# Designing a nanobody against Mediator subunit 11

Target, Mediator of RNA polymerase II transcription subunit 11: MATYSLANERLRALEDIEREIGAILQNAGTVILELSKEKSNERLLDRQAAAFTASVQHVEAELSAQIRYLTQPPCAIMDSHSRKK

Starting nanobody, numbered sequentially rather than by an antibody scheme: EVQLLESGGGLVQPGGSLRLSCAASGRTFSISRMGWFRQAPGKGREFVATIRWRFGTAYYGDSVKGRFTISRDNSKNTAYLQMNSLRAEDTAVYYCAAELVTTGPSGYTVLYEYWGQGTQVTVSS

Modelled complex:
């Protein structure tokens, strides 16, 4: 049961990453449409730029971690994670 | 529509702790994640922490890792930011933000669509 729980958690993390990537792409589209207006809503752009940057950084970090997991044995990852560095 | 109300800000000495709360009201069943951002005087808005609402998975900005902990209480629709080992550079207005679940191919997503008014945190001796 614990082994299946870990696999399910990884699948859910990947699903969350997928949804977040979709959200980032749609947000970029919304920002581009707003920028094409003669008068853009500056508050909306400022907030969405901060949100966009945060979400891109989060996806990059989480996806990189998942990719490393797939290319390394779990023991190596756990041992590296428990070290001081 | 979701309304966000931050609380728990104040003045604290370096090394001290504060706990911020963000209470959500309105269509809270649609929240996919909640996060904290901060803005110091003369600086841009900086990401602090976010939590996925359904599963409680948290992610932190590099400047706060190991010192801050985000959590949530689904029954109260409230997110918490526990801030420990506070430093002068943590002085800022802290904003809560919420993101709703996107639905359907015709919908679009606004990352962190709803924002609170902010709560001041001042770290000074």

The site is a helical surface. Binder Arg33 and Arg52 form salt bridges with target Glu20, and Arg52 also reaches target Asp16. In CDR3, Leu111 sits among target Ala23, Ile24, Asn27 and Ala51, while the binder's framework covers target Ala50, Ala51 and Ala54. All structures and binding effects here are computed, and however plausible, none has been measured.

Each design is compared with the parent sequence, meaning the best one so far. Residues belong to the binder unless marked as the target's.

## The central leucine and the surrounding loops

F55A/L111F is predicted to bind worse. Phe55 lies against target Arg12, which alanine would struggle to reach, and phenylalanine may be too bulky for the Leu111 site. The variant cannot be placed reliably, so both explanations are inferences.

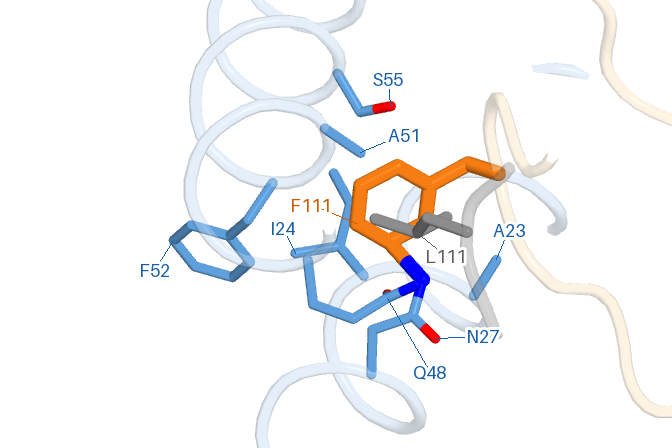
L111F near target Ala23, Ile24, Asn27 and Ala51, with the old side chain gray, the new one orange and target residues blue. Dashes in these pictures mark polar contacts in a single prediction; the text follows the consensus of the predictions, so the two can differ.

R33N/R52Y/T109Q is predicted to diminish binding. Neutral side chains cannot keep the arginines' salt bridges to target Asp16 and Glu20, a likely cost. The Thr109 contacts with target Ala23 and Gln26 may also suffer, but the new binding geometry is uncertain.

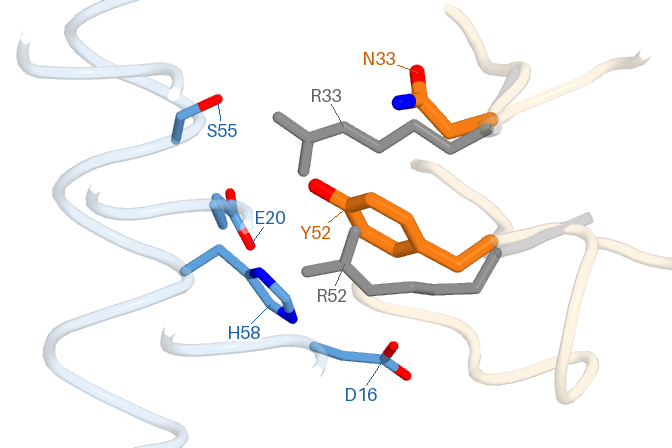
R52Y and R33N, overlaid on the parent pose near target Asp16, Glu20 and Ser55.

With Y59F/L111I, predicted binding is greatly reduced. Position 59, beside target His58 and Ala61, loses only a hydroxyl. Isoleucine is as hydrophobic as leucine but branches closer to the backbone, which might spoil the fit at 111. No dependable model of the complex emerges to check this.

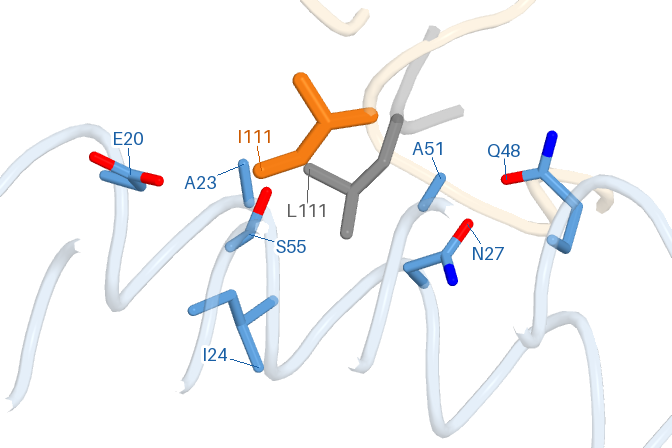
L111I, overlaid on the parent pose near target Ala23, Ile24 and Ala51.

Y59N/V110S is predicted to be deleterious. Both replacements trade nonpolar surface for small polar groups, at 59 against target His58 and Ala61, and at 110 against target Gln48. Poorer packing is plausible, though the pose is unresolved.

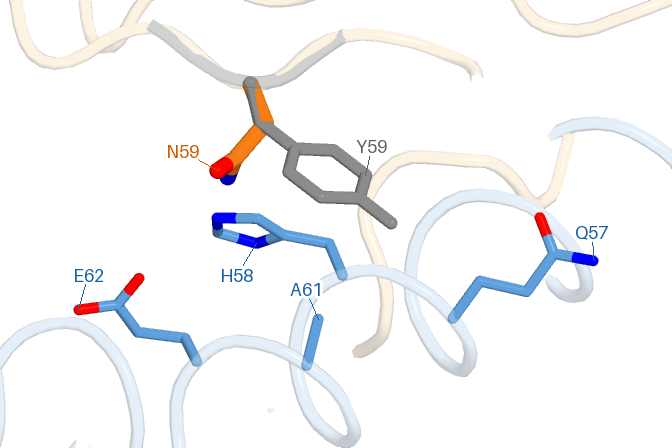
Y59N, overlaid on the parent pose near target His58 and Ala61.

Y108D/L111E is predicted to bind worse. Tyr108 only brushes target Gln26 and Thr30, whereas Leu111 occupies a largely nonpolar site where burying a carboxylate should be costly. That is chemical reasoning only, since the variant has no trustworthy placement.

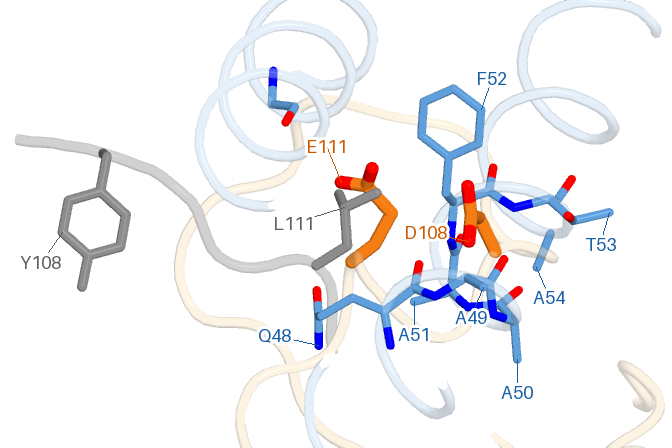
L111E and Y108D, overlaid on the parent pose near target Ala23, Gln48 and Ala51.

## CDR2 and the CDR3 contact with target Arg19 to Gln26

R54D/T109P is predicted to boost binding, and becomes the parent sequence. Position 54 has no persistent target contact before or after. Pro109 keeps threonine's contact with target Ala23 but not Gln26, and neighbouring Tyr108 now rests on target Arg19, Gly22 and Ala23.

Proline may reshape the loop, although the charge reversal at 54 could also contribute. The gain comes despite Phe55 leaving target Arg12, Val110 leaving target Gln48, and Leu111 losing its backbone hydrogen bond with target Asn27.

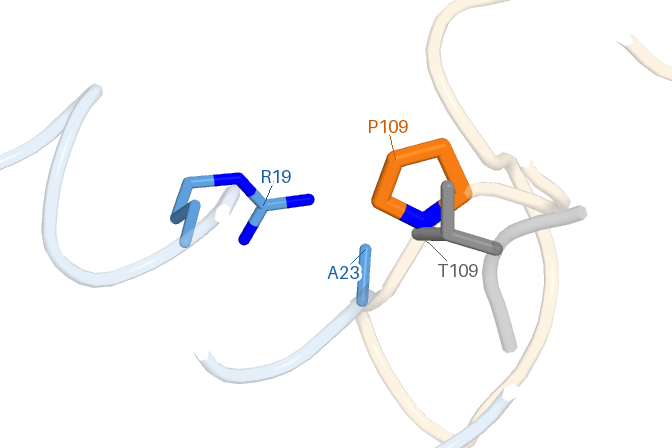
T109P beside target Arg19 and Ala23, with the old binder overlaid on the new pose.

Y59F/P109T is predicted to bind better, and is carried forward. Phe59 gives up tyrosine's hydrogen bond to target Glu62 and lies along target Gln57, His58 and Ala61. Thr109 still meets target Ala23, while Tyr108 loses target Arg19 and Ala23 and a backbone hydrogen bond with target Gln26. Since the CDR3 contacts thin out, the seating of the Phe59 ring is an attractive explanation, though it is not tested alone.

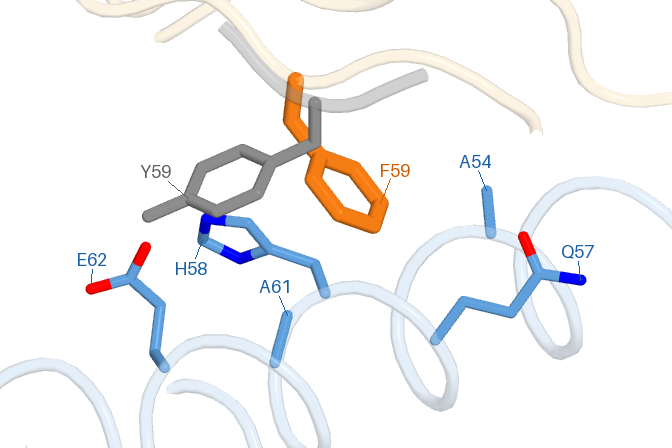
Y59F beside target Gln57, His58, Ala61 and Glu62.

With V101L/Y108W/T109P, predicted binding is improved, giving a new parent sequence. Where Tyr108 lies against only target Gln26, Trp108 spreads over target Arg19, Gly22, Ala23 and Gln26. Glycine and alanine leave an open patch of helix that should suit a broad, flat indole.

Pro109 adds target Arg19, and Ser106, Trp108 and Pro109 all gain backbone hydrogen bonds with target Gln26. Phe55 returns to target Arg12, though Arg52 now also sits near that like charge. Position 101 stays out of steady contact, and the credit belongs to the three replacements together.

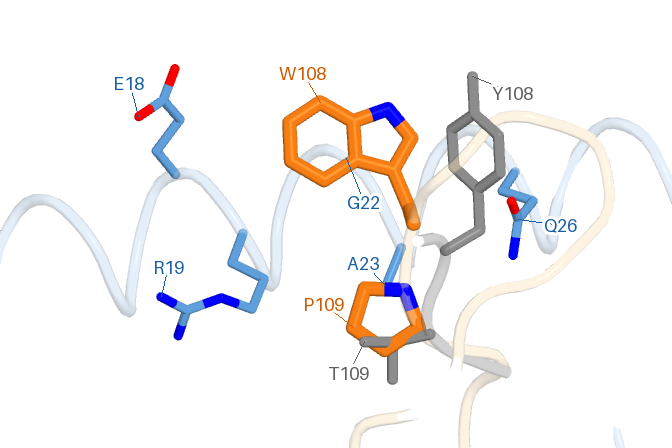
Y108W and T109P beside target Arg19, Gly22, Ala23 and Gln26.

W108T/P109T is predicted to diminish binding. Both threonines merely graze the helix, and the backbone hydrogen bonds from 106, 108 and 109 to target Gln26 disappear, as does the Phe55 contact with target Arg12. Thr109 has appeared in an improved design before, so losing the indole, or its pairing with proline, seems the likelier cause.

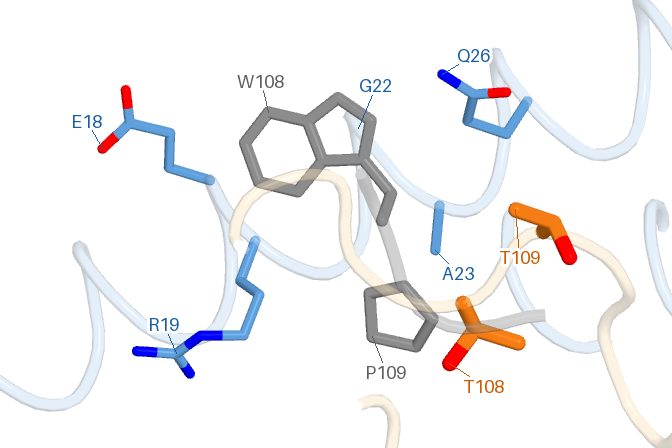
W108T and P109T beside target Arg19, Gly22, Ala23 and Gln26.

## The acidic patch and the flanking contacts

R33K/G107K is predicted to bind far worse. Arg33 bridges to target Glu20 and hydrogen-bonds to target Ser55, a double role that lysine may not manage. Gly107 has a backbone hydrogen bond with target Gln26, and adding a side chain could distort the loop. The modelled arrangement is too uncertain to separate these ideas.

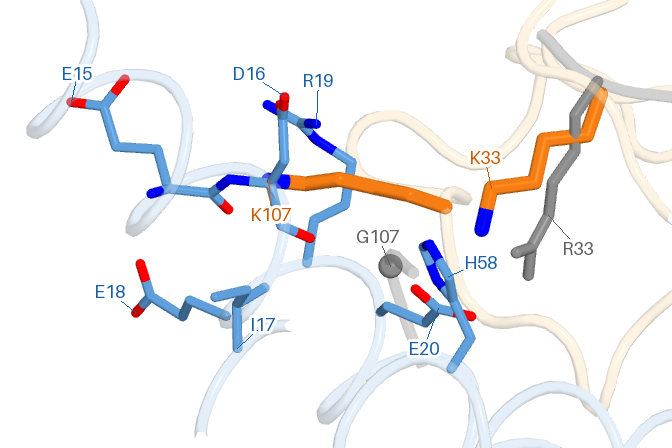
R33K and G107K, overlaid on the parent pose near target Asp16, Arg19 and Glu20.

F59S/L111I is predicted to be strongly deleterious. Serine removes the ring covering target Gln57, His58 and Ala61, and isoleucine alters the shape at the central site, where Leu111 now also reaches target Ser55. As in the earlier Ile111 design, no reliable pose is found.

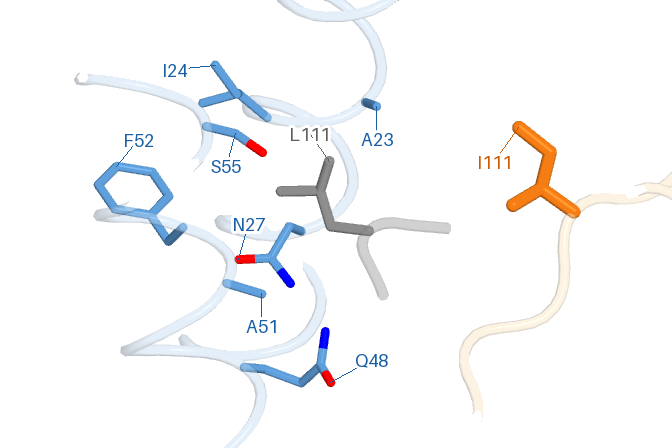
L111I, overlaid on the parent pose near target Ile24, Asn27, Ala51 and Ser55.

For R33S/R52K, predicted binding is sharply reduced. Ser33 makes no lasting target contact, and Lys52 only skims target His58, so the salt bridges to target Glu20 and Asp16 are both gone. A positive charge at 52 thus seems insufficient here. CDR3 loosens too: Ser106 and Gly107 lose their backbone hydrogen bonds with target Gln26, although Ser106 forms a different one, and Trp108 leaves target Ala23.

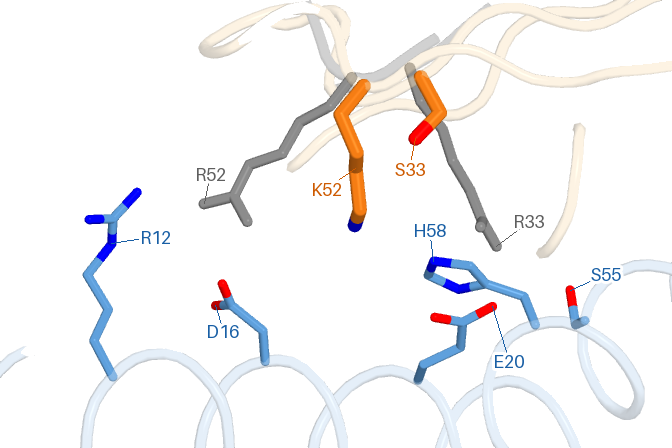
R52K and R33S near target Asp16, Glu20, Ser55 and His58.

F59Y/L101V/S106D is predicted to bind much worse. Tyr59 regains the hydrogen bond to target Glu62 but leaves target Gln57 and Ala61. Asp106 hardly reaches target Gln26, Gly107 loses its bond there, and Trp108 lifts off target Ala23. Position 101 remains away from the target. The extra hydrogen bond apparently cannot offset these combined changes.

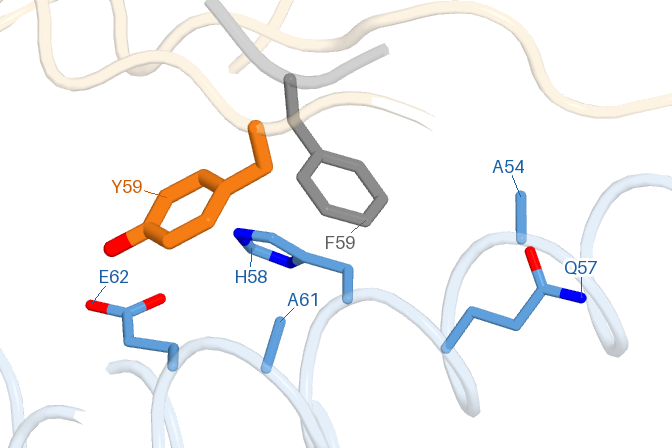
F59Y beside target Gln57, His58, Ala61 and Glu62.

## Along CDR3 and across to target His58

R52N/P109I/Y112T is predicted to diminish binding greatly. Asparagine cannot form the salt bridge to target Asp16, isoleucine removes proline's constraint beside target Arg19 and Ala23, and threonine offers target Ala51 less surface than tyrosine does. With the binder's position in doubt, any of these could be responsible.

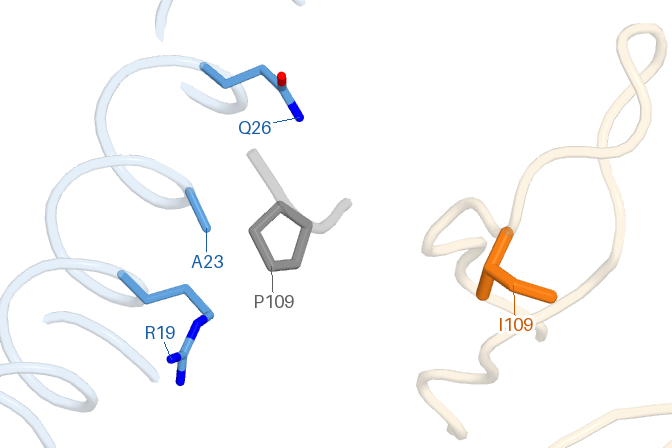
P109I, overlaid on the parent pose near target Arg19, Ala23 and Gln26.

With S106R/Y112I, predicted binding falls steeply. Ser106 fits closely against target Gln26, where arginine might crowd the loop, and Ile112 removes the ring over target Ala51. The model settles on no clear complex that would tell these apart.

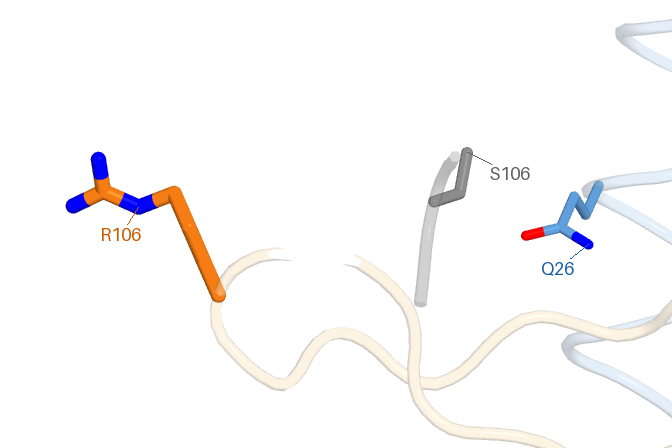
S106R, overlaid on the parent pose beside target Gln26.

F59H/L111F is predicted to bind far worse. Histidine puts a smaller, more polar ring against target His58 and Ala61, while phenylalanine again enlarges position 111. Crowding there would fit both Phe111 designs, but neither has a dependable pose.

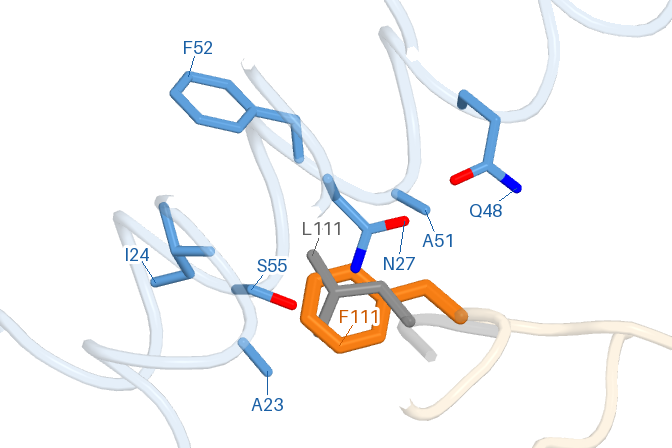
L111F near target Ala23, Ile24, Asn27 and Ala51.

F59Y/P109S/V110I is predicted to be deleterious. Tyr59 keeps target His58 and Ala61 and hydrogen-bonds to the backbone of target Gln57. Ser109, however, makes only glancing contact with target Ala23 and Gln26, and Ile110 loses valine's slight touch on the latter. Ser106 and Gly107 also lose their backbone bonds to target Gln26, suggesting a less well seated loop.

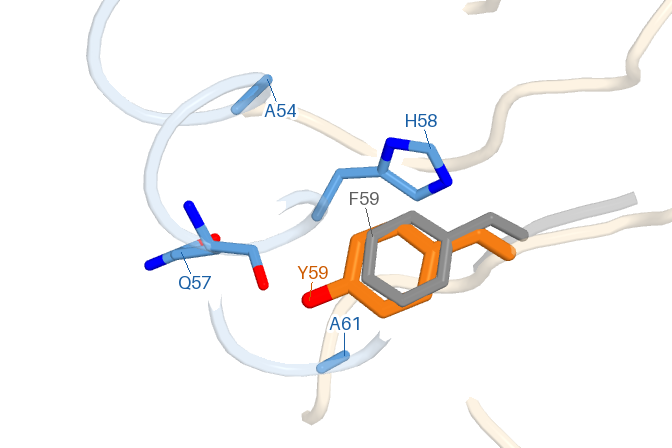
F59Y beside target Gln57, His58 and Ala61.

F59Y/W108N is predicted to bind much worse. Asparagine is too small to cover target Arg19 to Gln26 as tryptophan does, which probably matters, though the hydroxyl at 59 may contribute. How this variant would sit is unclear.

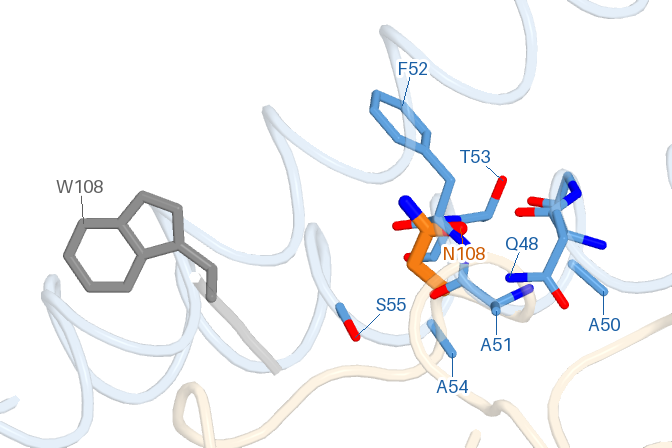
W108N, overlaid on the parent pose, with target Gln48 to Ser55 drawn.

## What this target wants

The best design overall carries R54D/Y59F/V101L/Y108W/T109P. It has a confidently modelled interface and is predicted to bind far better than the start.

Final sequence: EVQLLESGGGLVQPGGSLRLSCAASGRTFSISRMGWFRQAPGKGREFVATIRWDFGTAFYGDSVKGRFTISRDNSKNTAYLQMNSLRAEDTAVYYCAAELLTTGPSGWPVLYEYWGQGTQVTVSS

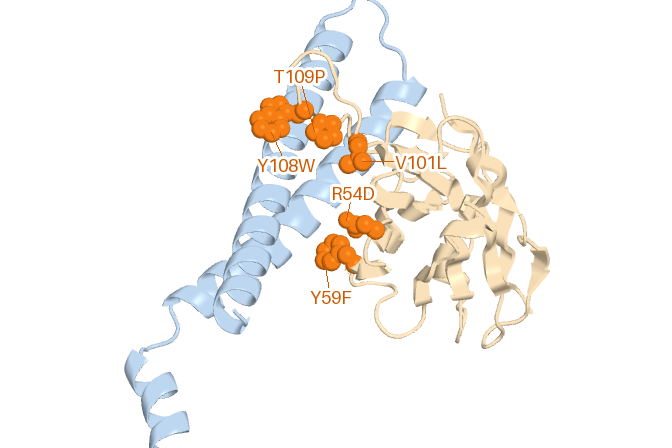
The final complex, with the target pale blue, the binder pale orange and side chains that differ from the start as orange spheres.

Every design changes several residues, so preferences at single positions are inferred. The predictions favor a broad aromatic at 108 over target Gly22 and Ala23, paired with Pro109 and the small Ser106 and Gly107, so that the loop can make backbone hydrogen bonds with target Gln26. They favor leucine at 111, arginines at 33 and 52 for target Glu20 and Asp16, phenylalanine at 59 against target Gln57, His58 and Ala61, and tyrosine at 112 over target Ala51.

Framework Phe37, Arg45, Phe47 and Trp115 also contact the target but are never varied. Asp54 and Leu101 come along without any clear interface role.

On these predictions, avoid shrinking 108, putting charged residues at 106 or 107, or changing the shape or polarity of 111. Even conservative swaps deserve caution, since every design with lysine at 33 or 52, or isoleucine at 111, is predicted to bind far worse than its parent sequence.